A nanobody against a YdhG-like domain-containing protein

The target is a YdhG-like domain-containing protein, shown here as a sequence that may be only one domain of it.

Target sequence: MGTIDDYLGGLDDHDRAAIERVYAIARELVPEAEQGTSYGMPALIYHGKPLLSVMRTKKHIGVYPFGQDAVTAAAPLLDGFDHDKGTIRFQPNTPLPDDTIAAFVLFRRDQIG

The binder is a nanobody, a single antibody domain that usually reads its target through three loops, CDR1, CDR2 and CDR3.

Starting nanobody sequence: QVQLVESGGALVQPGGSLRLSCAASGFTVSDYDMRWYRQAPGKEREWVAGMFLVLDEPSYEDSVKGRFTISRDDARNTVYLQMNSLKPEDTAVYYCNVDLGREYWGQGTQVTVSS

Computed backbone of the complex, before any changes:
């Protein structure tokens, strides 16, 4: 049982499904990524570095691609989604598009190298 | 120019308390993830605490949970690390860190916990 699997087990069904989807897309794009922990957060780890963390907060689901550059790279595909320099936000009933997820995941994978 | 300046390191007795400061310039601390690291002699630099935009609350490395508190003063553009119940194993140089696309580090401030 991995760190992300343990985290998901504590969520209600709505949030779990929304977060699982993002991780599933990320793992399909980066099959070598493994579950781990970074900065006390459950995360996908690629080549020893954090790739992605997705978590429920009080008001939204937050996507943390571990760098403002990844958010910036995805920005052209983030119209309609709240984001700042290190976090992308969405609600379970308004999921991020697959192409948006691919943009920040692949950028971060390439940054890691 | 991005700059981080740590201060407040000192020699303290075990069980004592200390507050570190990280004065930031060239960016706004509330817009970015702010982190504290430490490096003990002969060891790798390790993460201690962070204020992350993705989280509702600060996050801490297990060995400091309940003893250390990270906080922020937006008006002063400064991040703090309150360290209570200090132990000899907390002896290290403490560094403030931000990632703005590349990582920036302060010069560090020495904390020594010894009787």
């Amino acid at each position: 049982m991995g760190t992300i699997d343990d985290y998901l087990g504590g969520l209600d069904d709505h949030d779990r499904a929304a977060i699982e989807r993002v991780y599933a897309i990320a793992r399909e794009l980066v099959p070598e990524a493994e579950q781990g922990t970074s900065y006390g957060m459950p995360a996908l780890i690629y080549h020893g570095k954090p790739l992605l963390s997705v978590m429920r907060t009080k008001k939204h689901i937050g996507v943390y691609p571990f760098g403002q550059d990844a958010v910036t790279a995805a920005a052209p595909l983030l119209d309609g989604f709240d984001h700042d320099k290190g976090t992308i936000r969405f609600q379970p009933n308004t999921p991020l598009p697959d192409d948006t997820i691919a943009a920040f995941v692949l950028f971060r994978r390439d940054q890691i190298g | 120019q991005v700059q981080l300046v740590e201060s407040g390191g000192a020699l303290v007795q075990p069980g004592g308390s200390l507050r570190l400061s990280c004065a930031a310039s060239g960016f706004t601390v509330s817009d970015y993830d702010m982190r504290w690291y430490r490096q003990a002699p002969g060891k790798e630099r390790e993460w201690v605490a962070g204020m992350f935009l993705v989280l509702d609350e600060p996050s801490y490395e297990d060995s400091v949970k309940g003893r250390f508190t990270i906080s922020r003063d937006d008006a002063r553009n400064t991040v703090y690390l309150q360290m209570n119940s200090l132990k000899p194993e907390d002896t290290a140089v403490y560094y403030c860190n931000v990632d703005l696309g590349r990582e920036y580090w302060g010069q560090g401030t020495q904390v020594t916990v010894s009787s």

Residues are numbered sequentially along each chain. Every structure and every effect on binding described here is computed, not measured.

The starting design lies across a patch of the target made of strand residues such as M41, M55, Y64 and T87, flanked by loop residues Y39, G40, K58 and K85. CDR2 covers most of it. The binder's F52, V54 and L55 rest on the greasy part around the target's M41, while D56 reaches K58 and S59 holds the backbone of Y39. From CDR1, Y32 meets the target's Q68 and K85, D33 meets Y64, and R35 meets Y39 and Y64. The framework residues Y37 and W47 also touch Y39, and in CDR3 the backbone of L100 hydrogen-bonds to Q68. Each variant below is compared with the template, the best design so far, and its edits are kept only if predicted binding improves.

The first variant carries L55→F, in CDR2. In the template, L55 packs against two target methionines, M41 and M55. The predicted effect is strongly negative, and the template stands. The model no longer settles on a trustworthy placement, so no new contacts can be read. Phenylalanine is also greasy, so the likelier problem is its larger, flat ring in a space that suits leucine.

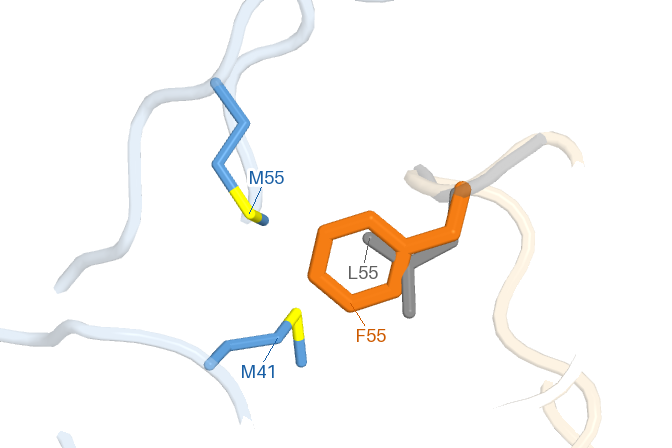
L55→F in close-up, with the old side chain gray, the new one orange and the target's M41 and M55 blue. Dashes in these pictures mark polar contacts in a single prediction; the discussion ignores those that don't recur across predictions.

Next comes S30→D in CDR1. S30 has no lasting contact with the target, so this edit puts a negative charge at the margin of the interface. It is predicted to be harmless, with affinity about level, and the template is kept. D30 finds no steady partner either, which probably explains the small effect. Elsewhere, the backbone of the binder's D99 gains a hydrogen bond to Q68, while R35 loses its hydrogen bond to Y39.

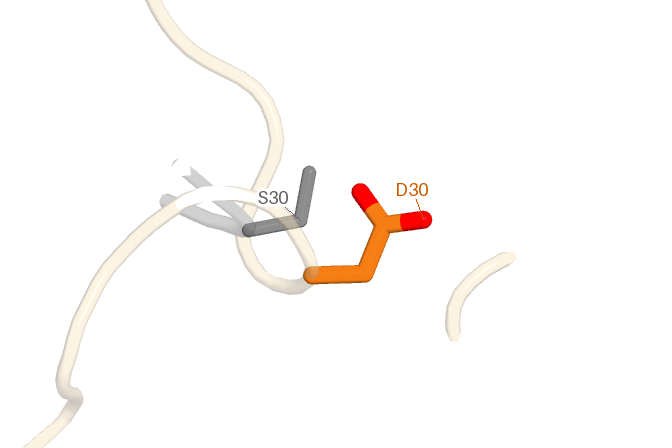
S30→D in close-up, with no target residue near enough to be drawn.

S59→G is an edit at the end of CDR2, where the side chain of S59 hydrogen-bonds to the backbone of the target's Y39. Predicted affinity falls steeply, and the edit is dropped. The modelled complex loses its definition. Glycine has no side chain with which to make that hydrogen bond, and this is the probable reason.

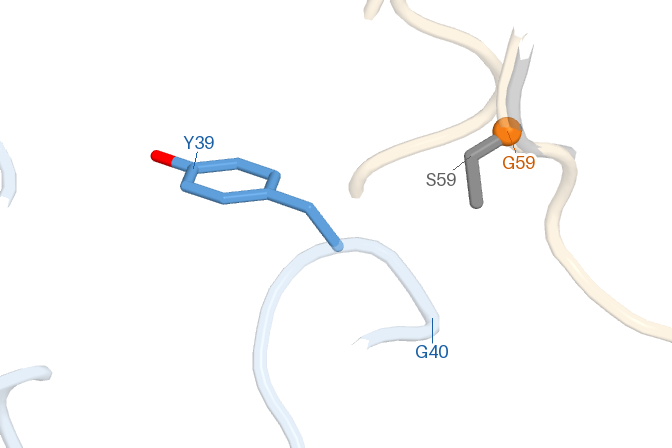
S59→G in close-up, with the target's Y39 and G40.

The same position then receives S59→Y, which keeps a hydroxyl group but adds a large ring beside Y39. The modelled interaction again becomes much weaker, and S59 stays in the template. No reliable arrangement emerges. Since tyrosine can still form hydrogen bonds, its bulk is the more likely fault.

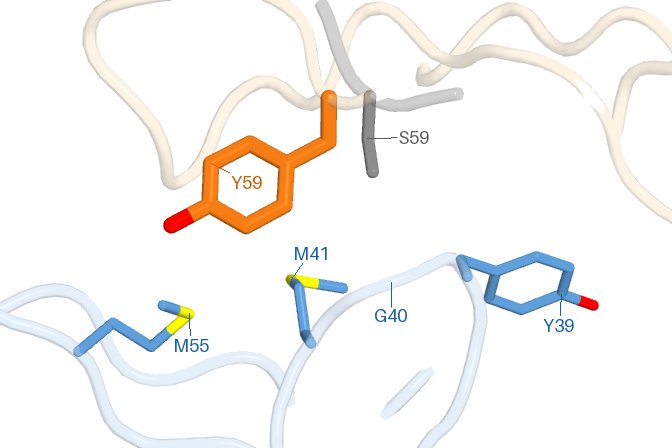
S59→Y in close-up, with the target's Y39, G40, M41 and M55.

Another variant joins Y32→F + D56→N. Y32, in CDR1, hydrogen-bonds to the target's Q68 and K85 and packs on K85. D56, in CDR2, packs on T57 and K58 and hydrogen-bonds to the backbone of K58. The pair is predicted to be very harmful and is not adopted. The model offers no dependable contacts for either new residue. One edit removes a hydroxyl and the other a negative charge near a lysine; either loss could matter, and the pair cannot say which does.

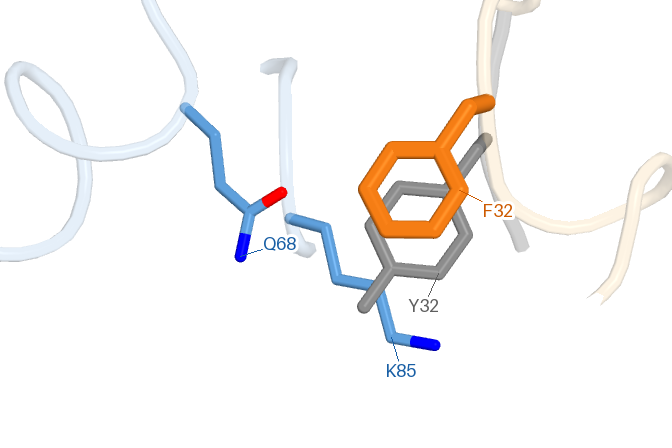
Y32→F in close-up, with the target's Q68 and K85.

F52→I + D56→H changes two CDR2 residues. F52 lies against the target's Y39, M41 and Y64, and D56 has the contacts with T57 and K58 just described. Predicted affinity drops far below the template's, which remains in place. The binding position becomes uncertain. The variant gives up an aromatic ring facing two tyrosines as well as an acid facing a lysine, so the blame cannot be divided.

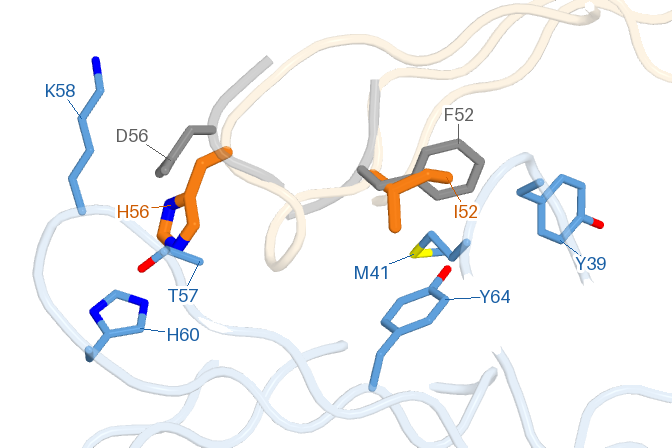
F52→I and D56→H in close-up, with the target's Y39, M41, T57, K58, H60 and Y64.

D56→L tests that acidic position alone, replacing the partner of T57 and K58 with a greasy side chain of similar size. The predicted effect is severely negative, so D56 is retained. The model cannot place the complex with confidence. Leucine can neither hydrogen-bond through its side chain nor offer a charge to K58, which is a plausible cause.

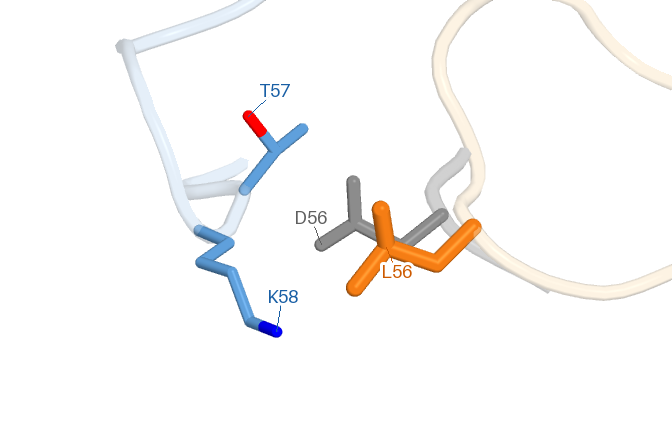
D56→L in close-up, with the target's T57 and K58.

L53→I + G101→D pairs a CDR2 edit with one in CDR3. L53 only grazes the target's D84, G86, T87 and R89, and G101 only skims Q68 and D69. Even so, the modelled interaction is far weaker, and neither edit is carried forward. No clear interface is left to inspect. Placing an acid near the target's D69 could cause repulsion, but the change at L53 happens at the same time, so this remains a guess.

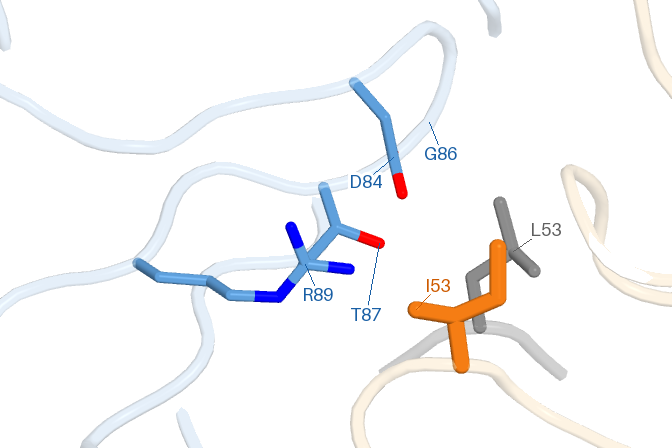
L53→I in close-up, with the target's D84, G86, T87 and R89.

F52→N examines F52 by itself, exchanging the ring that packs on Y39, M41 and Y64 for a small polar side chain. This is predicted to be highly damaging, and the template keeps its phenylalanine. The modelled pose falls apart. Asparagine has little greasy surface to offer a methionine and two tyrosines, which probably accounts for the loss.

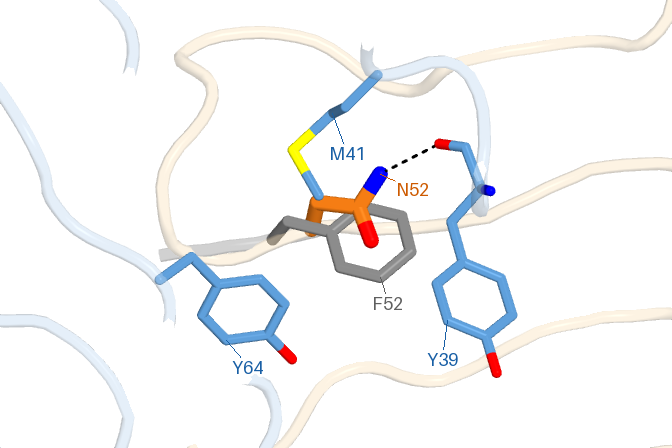
F52→N in close-up, with the target's Y39, M41 and Y64.

L53→D + D56→G puts an acid where L53 lightly touches D84, G86, T87 and R89, and removes the side chain that serves T57 and K58. Predicted affinity falls, though less drastically than in many of the variants above, and the template is unchanged. The new contacts cannot be read reliably. Losing the D56 side chain is a likely contributor, but the new charge at position 53 may add to the harm.

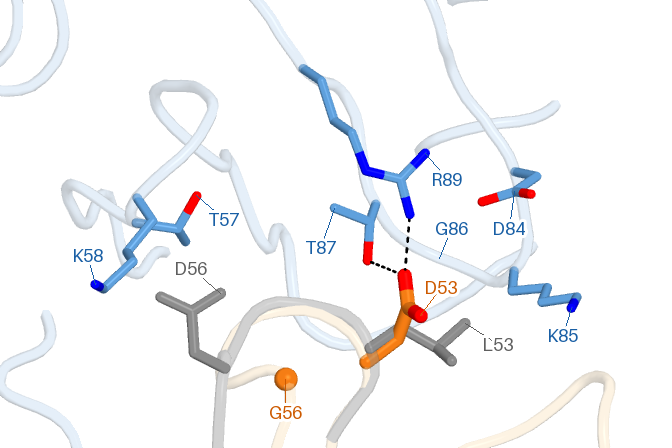
L53→D and D56→G in close-up, with the target's T57, K58, D84, K85, G86, T87 and R89.

D31→F, in CDR1, replaces an acid that sits near the target's K85 with only slight contact. The outcome is predicted to be neutral, and the edit is not kept. F31 has no steady contact, and R35 again loses its hydrogen bond to Y39. So little rested on D31 that its removal probably costs little.

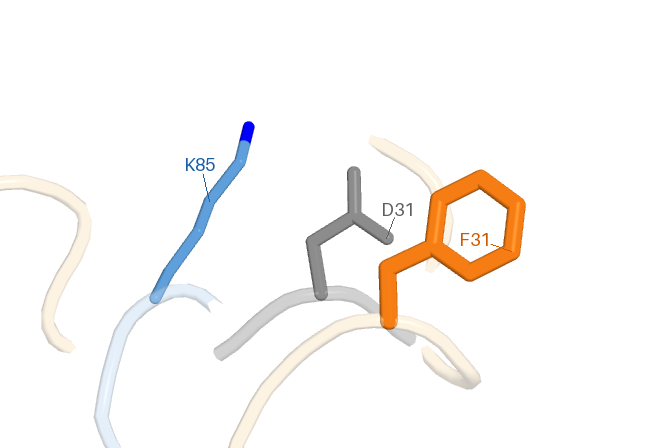
D31→F in close-up, with the target's K85.

L55→Y returns to the leucine that packs on M41 and M55, now with a ring that also carries a hydroxyl. The predicted effect is negative, and leucine stays. Y55 still packs on both methionines, and the binder's D31 now packs on K85. However, Y32 loses its hydrogen bond to K85, and D56 no longer packs on T57. The larger side chain may fit only by disturbing its neighbors.

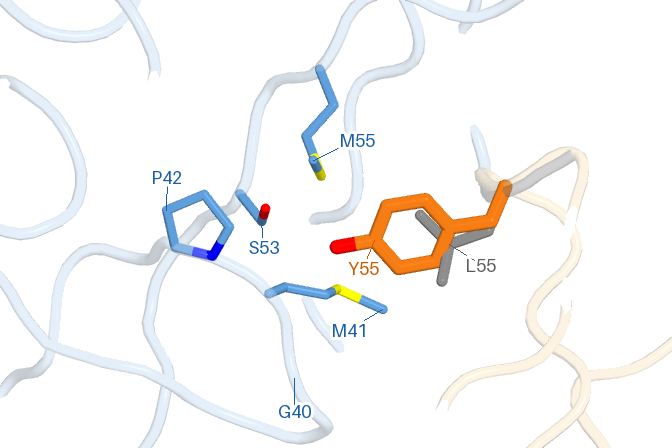
L55→Y in close-up, with the target's G40, M41, P42, S53 and M55.

R35→K + S59→N alters two residues that meet the same target tyrosine. R35 hydrogen-bonds to Y39 and Y64 and packs on Y39, while S59 hydrogen-bonds to the backbone of Y39. Predicted affinity rises, and both edits enter the template. K35 keeps its contacts with Y39 but not its bond to Y64, and F52 stops packing on Y64. N59 hydrogen-bonds to the backbones of both Y39 and G40 and packs on G40. The longer polar side chain at 59 may help, though the edits were not separated.

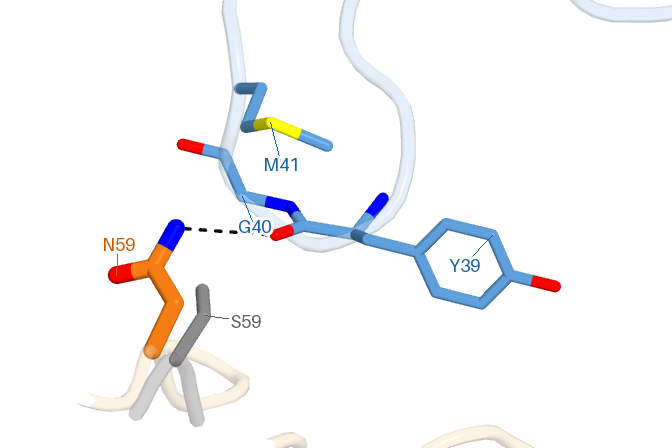
S59→N in close-up, with the target's Y39, G40 and M41.

On this updated template, D33→M changes a CDR1 acid that hydrogen-bonds to the target's Y64 and packs on it. The modelled interaction weakens greatly, and D33 remains. The model loses its hold on the binding position. Methionine can still touch a tyrosine ring but cannot supply the side-chain hydrogen bond, which is the likely weakness.

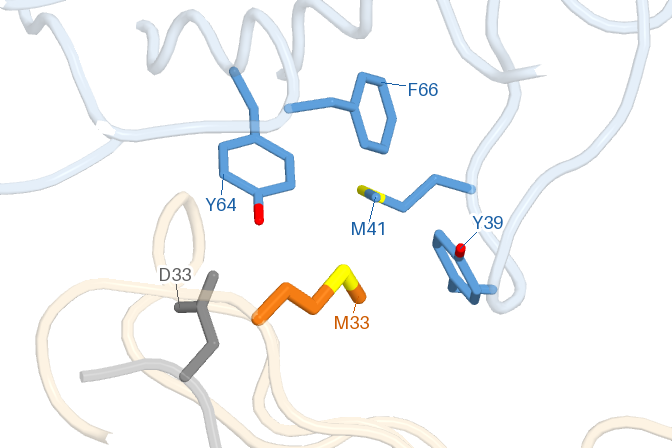
D33→M in close-up, with the target's Y39, M41, Y64 and F66.

D56→E + G101→S lengthens the acid that serves T57 and K58, and adds a small hydroxyl where G101 lightly touches Q68. The pair is predicted to be harmful and is left out. E56 keeps its hydrogen bond to the backbone of K58 and still packs on K58, but its contact with T57 is gone; S101 touches Q68 as lightly as before. Glutamate's extra length may suit the site less well, though S101 could share the blame.

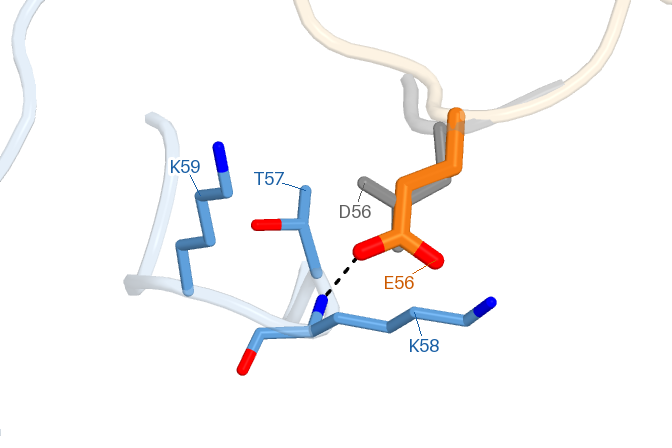
D56→E in close-up, with the target's T57, K58 and K59.

L53→F puts an aromatic ring where L53 lightly touches the target's D84, T87 and R89. The predicted effect is positive, and the edit joins the template. F53 packs on K85, and the binder's V54 now also packs on M55, while Y32 gives up its packing on K85. The broader ring probably gains by covering the greasy part of the lysine side chain.

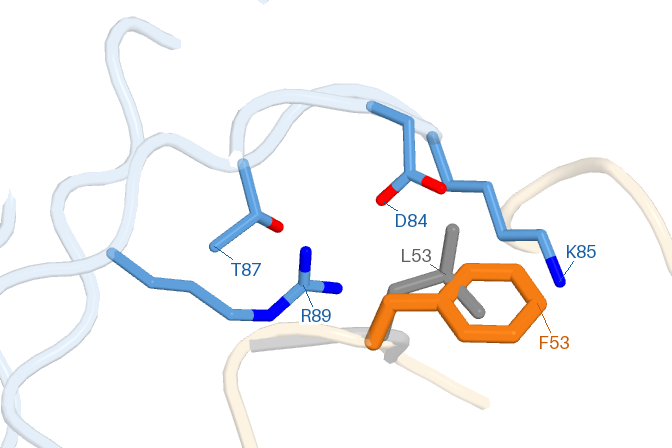
L53→F in close-up, with the target's D84, K85, T87 and R89.

That was the last variant, and the best design is therefore the starting nanobody with R35→K, S59→N and L53→F. Its predicted affinity is far above the start's, although its modelled interface is only moderately certain.

Final nanobody sequence: QVQLVESGGALVQPGGSLRLSCAASGFTVSDYDMKWYRQAPGKEREWVAGMFFVLDEPNYEDSVKGRFTISRDDARNTVYLQMNSLKPEDTAVYYCNVDLGREYWGQGTQVTVSS

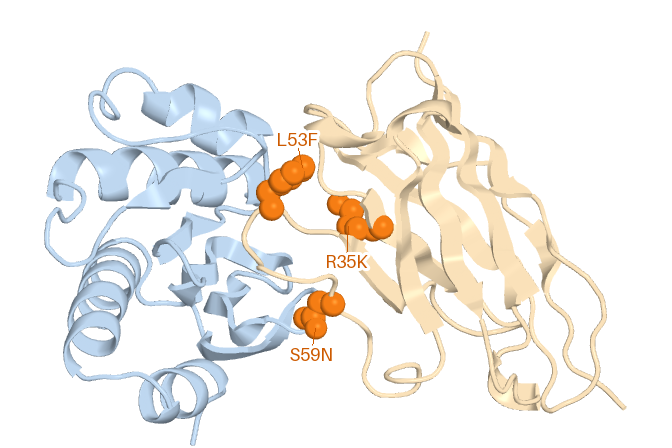
The whole final complex, with the target pale blue, the binder pale orange and the side chains that differ from the start shown as orange spheres.

Taken together, the predictions favor a binder that works mainly through CDR2. Position 52 wants an aromatic ring against the target's Y39; asparagine alone fails there. Position 55 wants leucine against M41 and M55, since both larger aromatic residues do worse. Position 56 wants aspartate beside T57 and K58: leucine alone is very harmful, and every other replacement also lost, though always with a second edit. Position 59 wants a compact polar side chain that can reach the backbone of Y39 and G40, neither absent like glycine's nor bulky like tyrosine's; asparagine looks best, but it arrived together with lysine at 35. Position 53 gains from phenylalanine over K85. In CDR1, D33 should stay to meet Y64, whereas positions 30 and 31 tolerate change. The hydrogen bond from position 35 to Y39 seems dispensable, as two variants lose it at no predicted cost. The roles of Y32 and G101 remain open, because neither was changed alone. The main things to avoid are oversized side chains at 55 and 59, and the loss of the acids at 33 and 56.